A protein surface built mostly from strands poses a mixed chemical problem: a binder has to cover exposed hydrocarbon while giving nearby polar groups partners to replace the water they lose. The site on this target, a bacterial DNA-binding protein, set leucines and a tyrosine among amides and charged side chains.

Target sequence: MSEAMFTLCGQVANVYVQPGGVSKKTGEEYDPRDKVQILGHLPMPDGGKRLELITLSVEDARPFVAAQGKKIRVPVGCFASGRSVAYFIPRGAAPALVTGS

Starting minibinder, 79 residues: SLIVYLDGLRLRIKRIVKDGEPVILVFIRSKKYLSLKRARRAAKRALRQQGVDLTGKRMTPQRMGVDPKGVTVIVAMSN

Modelled complex:
């Protein structure tokens, strides 16, 4: 946890299950996935901020359900995906509540 | 949260508070591909139908991850 280069900070706005199905591209079945939506501010080049809702898969939704409505930090990895950056919550990572003083 | 059906879509409306500011999230998932424009339009109509005053608010549609059928519309003050 203390060794993660990136952490994503925001309010847990929603936790849901994305249903499974069959890929139209490959014809392969895929499982339902637990998802978390985290609402935060993305800094903009002009010094302003933009509300951003980031949707990520989670291996275990229970800690995120418990944190719903609250501000958290969670370790994330990232990789290039075309011309953008994709983020993911690594296996075994859990949200940490962000508390005031 | 509140469920509204219109334009062939199921919309879930959730009101939250972020840093002391009210924010409305409208979660929409369709049976087929859902464009950002269609989602924003449906969210606007649903909120107006529910009596929500949209004056001075920005409505920003965003994909729910990589799901081509899912859009969340973020509604917050623009100024």

All structures and effects on binding described here were predicted by computer, and none was measured in a laboratory. Each round changed the working design, meaning the best so far, and was judged against it.

## Round 1: Position 18

The first change was K18→F, on the binder's second strand, where lysine lay against target Q11, L39, G40 and L51. The predicted outcome for binding was a large improvement, and the change was kept.

Phenylalanine held those contacts and added target H41. Binder D19 gained a hydrogen bond to H41 and a salt bridge to target K71, while binder V23 met target L51. A nonpolar ring probably suited this leucine patch better than a charged side chain.

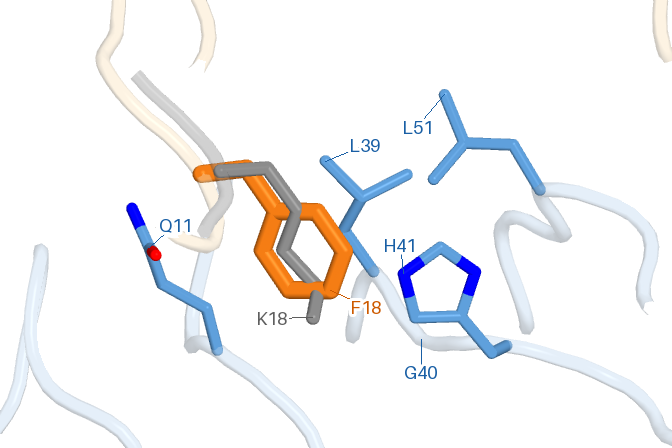
K18→F beside target Q11, L39, G40, H41 and L51, with the old side chain gray, the new one orange and target residues blue. Here and below, any dashes link polar atoms that lie close in one sampled model; the text counts only contacts that most of the models share.

## Round 2: Position 64

M64→I replaced a loop methionine that rested on target Y16. The design ended up a far weaker binder in the prediction. It could not be placed reliably on the target, so no contacts explained the loss.

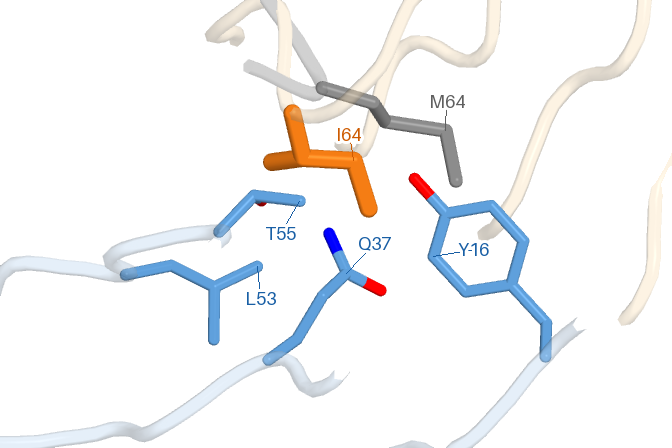
M64→I, laid onto the earlier design's pose, near target Y16, Q37, L53 and T55.

## Round 3: Positions 16 and 67

I16→L + D67→S altered a strand residue that grazed target Q11 and L39 and a loop residue that grazed target Q18. Modelled association was strongly disfavored relative to the working design. The pose was again uncertain, and neither change could be blamed alone.

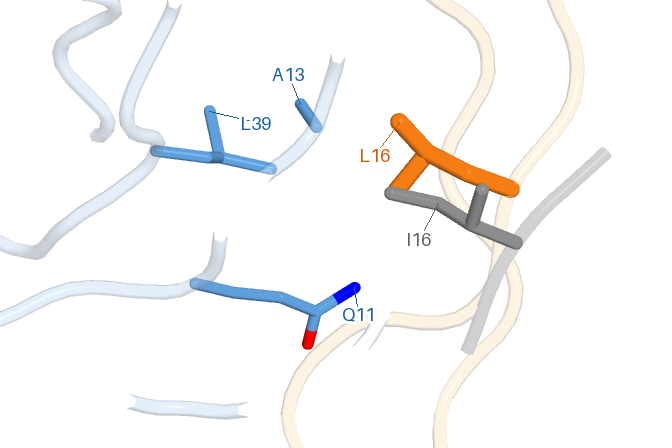
I16→L near target Q11, A13 and L39.

## Round 4: Position 64

M64→N put a short amide in place of the methionine lying on target Y16. Afterward the predicted affinity was higher, and N64 joined the working design. Asparagine donated or accepted a hydrogen bond with target Q37, suggesting that this polar pairing was worth more than contact with the tyrosine.

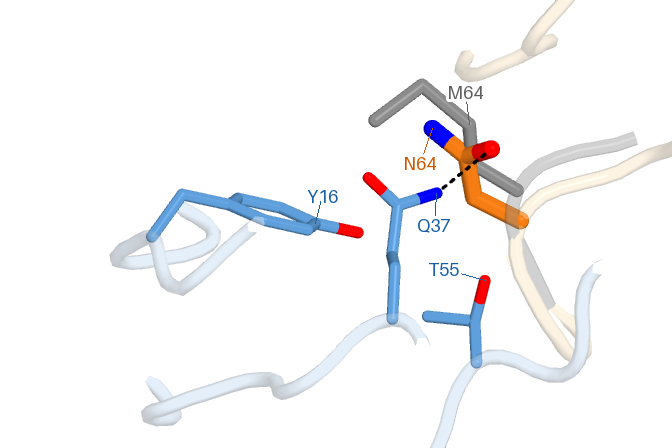
M64→N near target Y16, Q37 and T55.

## Round 5: Position 27

F27→Y added a hydroxyl to a third-strand ring that covered target N14 and Q37. It rendered the binder less potent in the model. Tyrosine only brushed those residues, and binder R12 lost its hydrogen bond to N14. The hydroxyl may have kept the ring from seating closely.

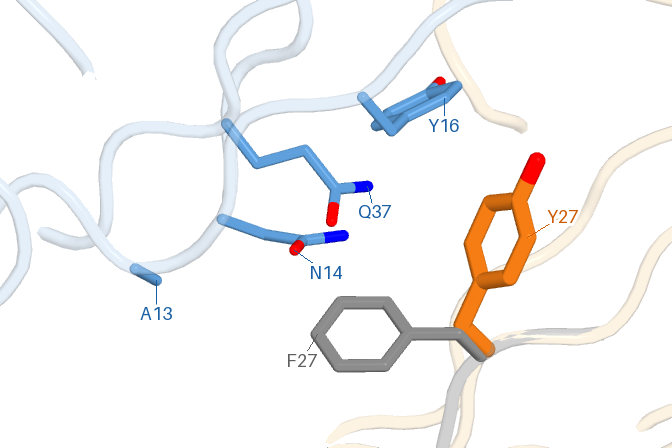
F27→Y near target A13, N14, Y16 and Q37.

## Round 6: Positions 19 and 29

Next came D19→E + R29→L. The loop aspartate bonded to target H41 and K71, and the arginine leaned on target P19. The pair was predicted to hinder binding greatly.

Glutamate kept the H41 bond but lost the salt bridge, and leucine found no steady contact. Hydrogen bonds from binder R12, Q62 and N64 also disappeared, hinting at a wider shift that either change could have caused.

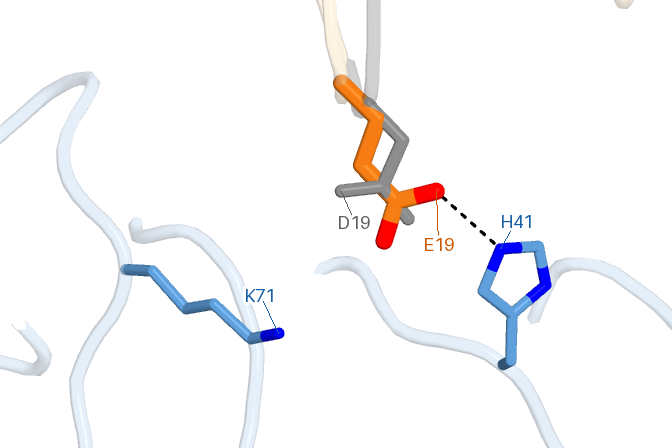
D19→E near target H41 and K71.

## Round 7: Positions 18 and 66

The binder received F18→L + V66→D. Phenylalanine spanned target Q11, L39, G40, H41 and L51, whereas the loop valine had no regular partner. The computed outcome was an improvement in binding, and both changes were carried forward.

Leucine retained L39, G40 and H41, and aspartate formed a salt bridge with target R33. Binder D19 and V23 settled against H41 and L39 respectively, though binder Q62 lost its bond to target E52. The new charge pair plausibly helped, but neither change was tested alone.

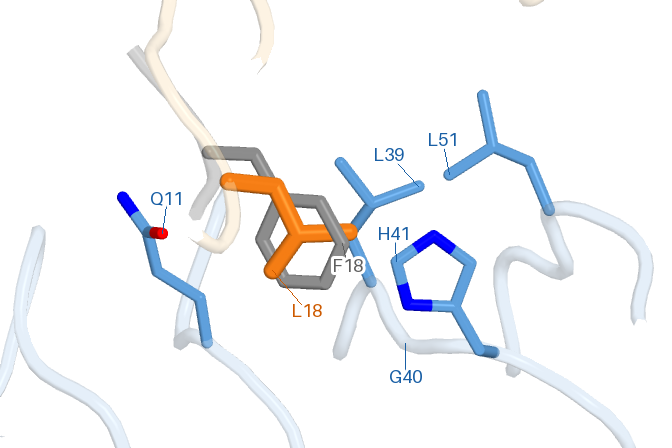
F18→L near target Q11, L39, G40, H41 and L51.

## Round 8: Position 64

N64→L exchanged the amide bonded to target Q37 for a hydrocarbon of similar size. The result was a much weaker predicted binder.

Leucine lay on target Y16 instead. A new salt bridge from binder E21 to target K49 and a hydrogen bond from binder D66 to target Q18 apparently could not replace the Q37 bond.

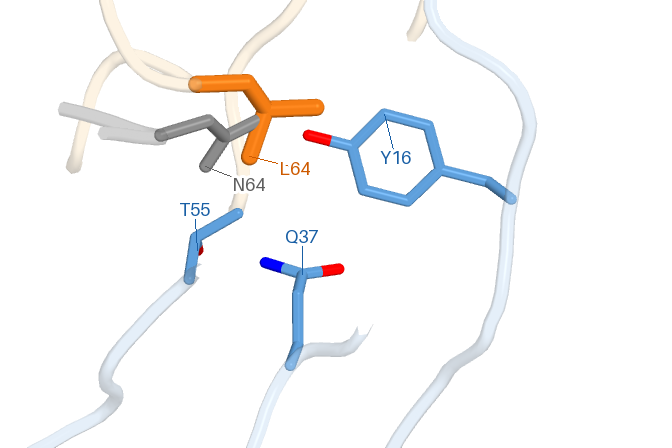
N64→L near target Y16, Q37 and T55.

## Round 9: Position 64

N64→T placed a hydroxyl side chain where asparagine bonded to target Q37. Predicted association was disfavored relative to the working design.

Threonine also rested on target Y16, and binder Q62 traded its hydrogen bond to the backbone of target L53 for simple packing. Polarity alone seemed insufficient without the reach or geometry to engage Q37.

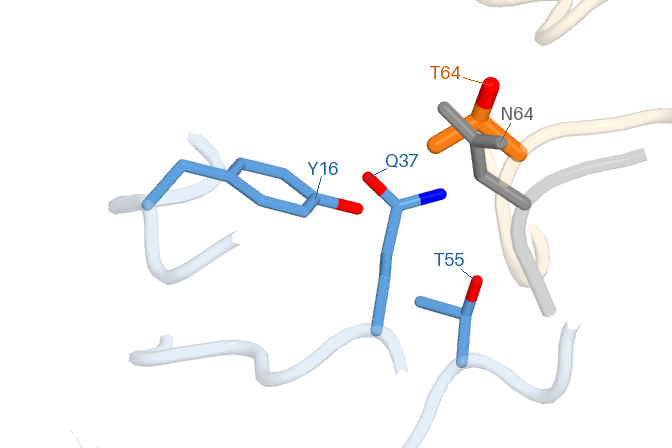
N64→T near target Y16, Q37 and T55.

## Round 10: Position 65

G65→D gave a side chain to a loop glycine that skimmed target T55. The computed affinity was about the same, so glycine stayed. Aspartate formed a salt bridge with target K35 and pressed against T55, but the cost of shedding water or losing glycine's backbone freedom may have offset these gains.

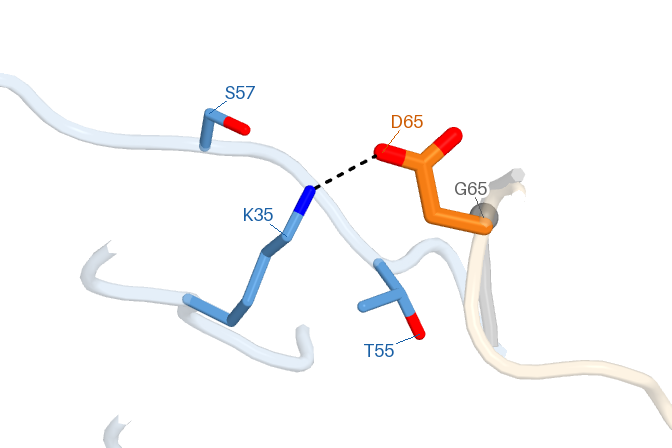
G65→D near target K35, T55 and S57.

## Round 11: Position 17

V17→M lengthened a strand residue in light contact with target Q11. It left the modelled binder neither clearly more nor less potent, and was set aside. Methionine bonded to Q11 through its backbone, an interaction that probably depended little on the side chain.

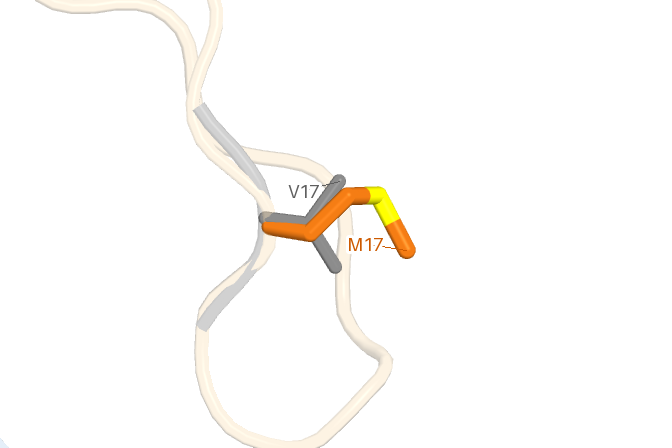
V17→M, with no target residue close enough to be drawn.

## Round 12: Position 12

R12→L removed a second-strand arginine that hydrogen-bonded to target N14. The change was roughly neutral for predicted binding and was not retained. Leucine scarcely reached N14, but binder K14 took over the bond, and binder L25 and F27 gained packing, which may have compensated.

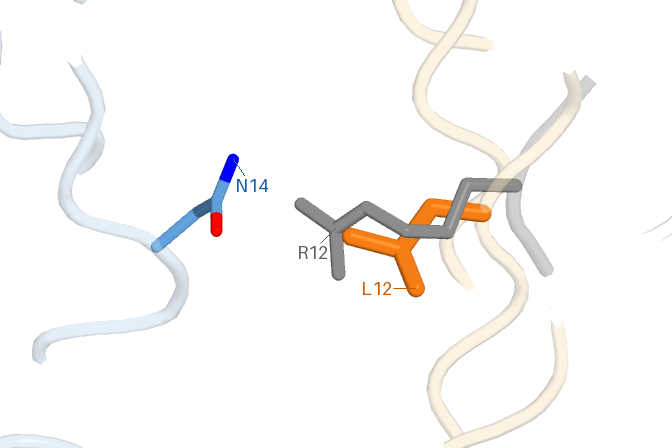
R12→L near target N14.

## Round 13: Position 14

The change K14→F replaced a strand lysine bonded to the backbone of target A13. The predicted outcome was essentially unchanged binding, and lysine remained.

The new ring lay on target N14, which binder R12 and F27 gave up. F27 met target Y16, and binder D66 gained a salt bridge to target K35. Gains and losses seemed to cancel.

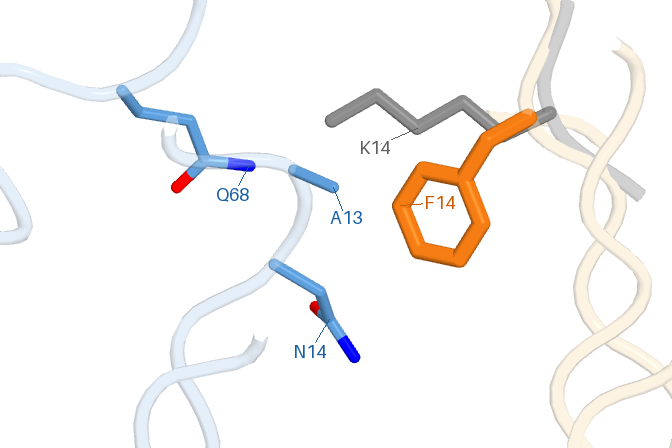
K14→F near target A13, N14 and Q68.

## Round 14: Positions 27 and 29

F27→L + R29→D swapped the ring covering target N14 and Q37 and the arginine against target P19. The variant came out a weaker binder in the model. Leucine kept only N14, and aspartate had no lasting contact, so lost coverage at either position could have been responsible.

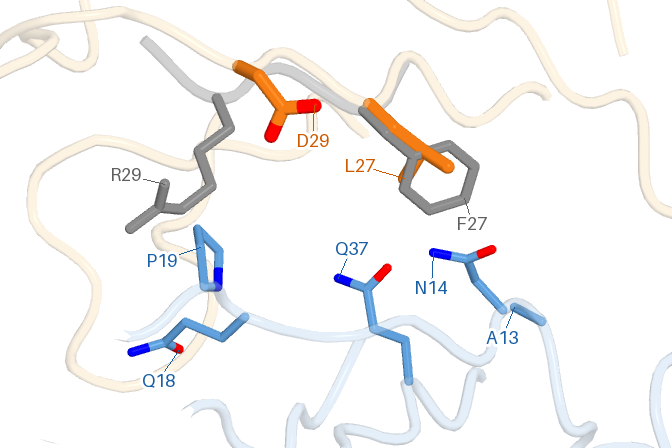
F27→L + R29→D near target N14, P19 and Q37.

## Round 15: Positions 66 and 74

D66→N + I74→P altered the aspartate paired with target R33 and a fifth-strand isoleucine lying across target L51 and L53. Association was computed to be less favorable than for the working design.

Asparagine lost the salt bridge and only grazed target Q18 and K35. Proline kept just L51, and binder Q62 lost its bond to the L53 backbone. The missing charge, proline's poor fit in strands, or both may have mattered.

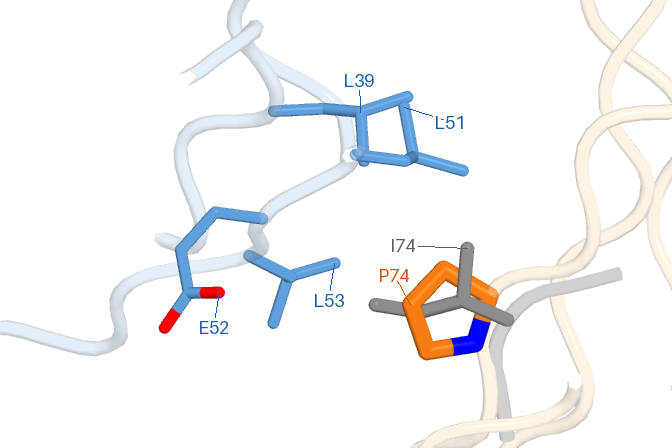
I74→P near target L39, L51, E52 and L53.

## Round 16: Position 64

N64→D turned the amide bonded to target Q37 into a carboxylate. Expected affinity was about the same, and asparagine stayed. The similarly shaped aspartate preserved the Q37 bond, supporting the idea that this bond mattered more than charge.

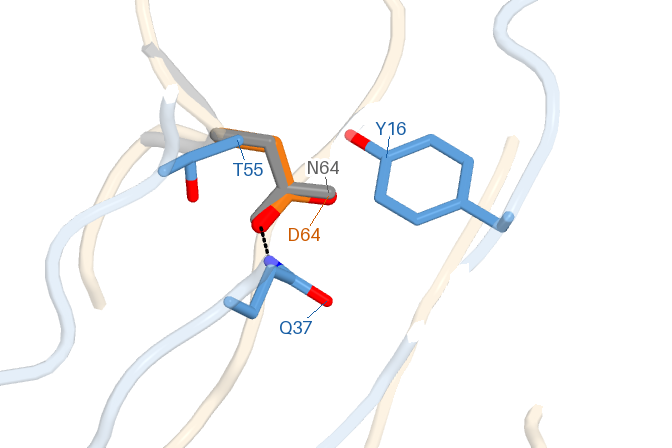
N64→D near target Y16, Q37 and T55.

## Round 17: Positions 16 and 72

I16→M + T72→Q lengthened two strand residues. Isoleucine sat against target A13, while threonine bonded to target Q37 and touched L53. Together the changes severely hindered predicted binding.

Both replacements kept those contacts, and methionine added target Q11. Binder N64 gained bonds to target Y16 and T55, while binder D19 and D67 lost packing against target H41 and Q18 respectively. These contacts did not explain so large a decline.

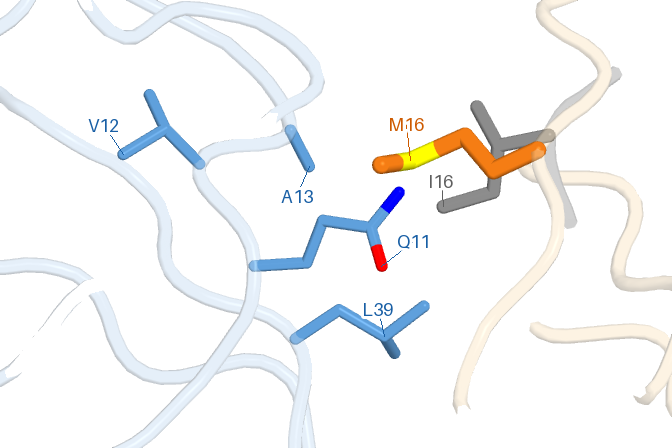
I16→M near target Q11, V12, A13 and L39.

## The resulting design

The best design overall was that of round 7. It differed from the start by K18→L + M64→N + V66→D and was predicted to bind far better, with a confidently modelled interface.

Final sequence: SLIVYLDGLRLRIKRIVLDGEPVILVFIRSKKYLSLKRARRAAKRALRQQGVDLTGKRMTPQRNGDDPKGVTVIVAMSN

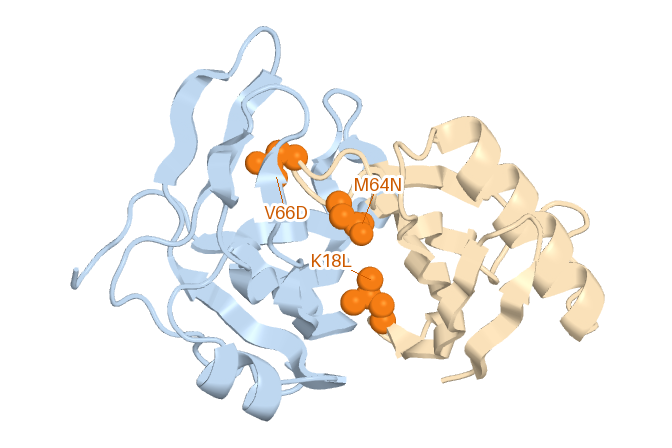
The whole final complex, with the target pale blue, the binder pale orange and side chains that differ from the start as orange spheres.

The predictions favored nonpolar cover for target L39, L51 and L53, supplied by binder L18, V23 and I74, with leucine or phenylalanine preferred to lysine at position 18. At binder position 64 they favored asparagine or aspartate bonded to target Q37, over methionine, isoleucine, leucine or threonine. At position 27, phenylalanine did better than tyrosine.

The favored design also paired binder D19 with target H41 and K71, and binder D66 with target R33, and it retained I16, R29, D67 and T72. These binder positions, like I74, were changed only in pairs, so their individual needs remained uncertain. Positions 12, 14, 17 and 65 each tolerated the one replacement tried. Overall, the predictions argued against giving up the Q37 bond, the salt bridges or close packing, and against assuming that an added contact meant tighter binding.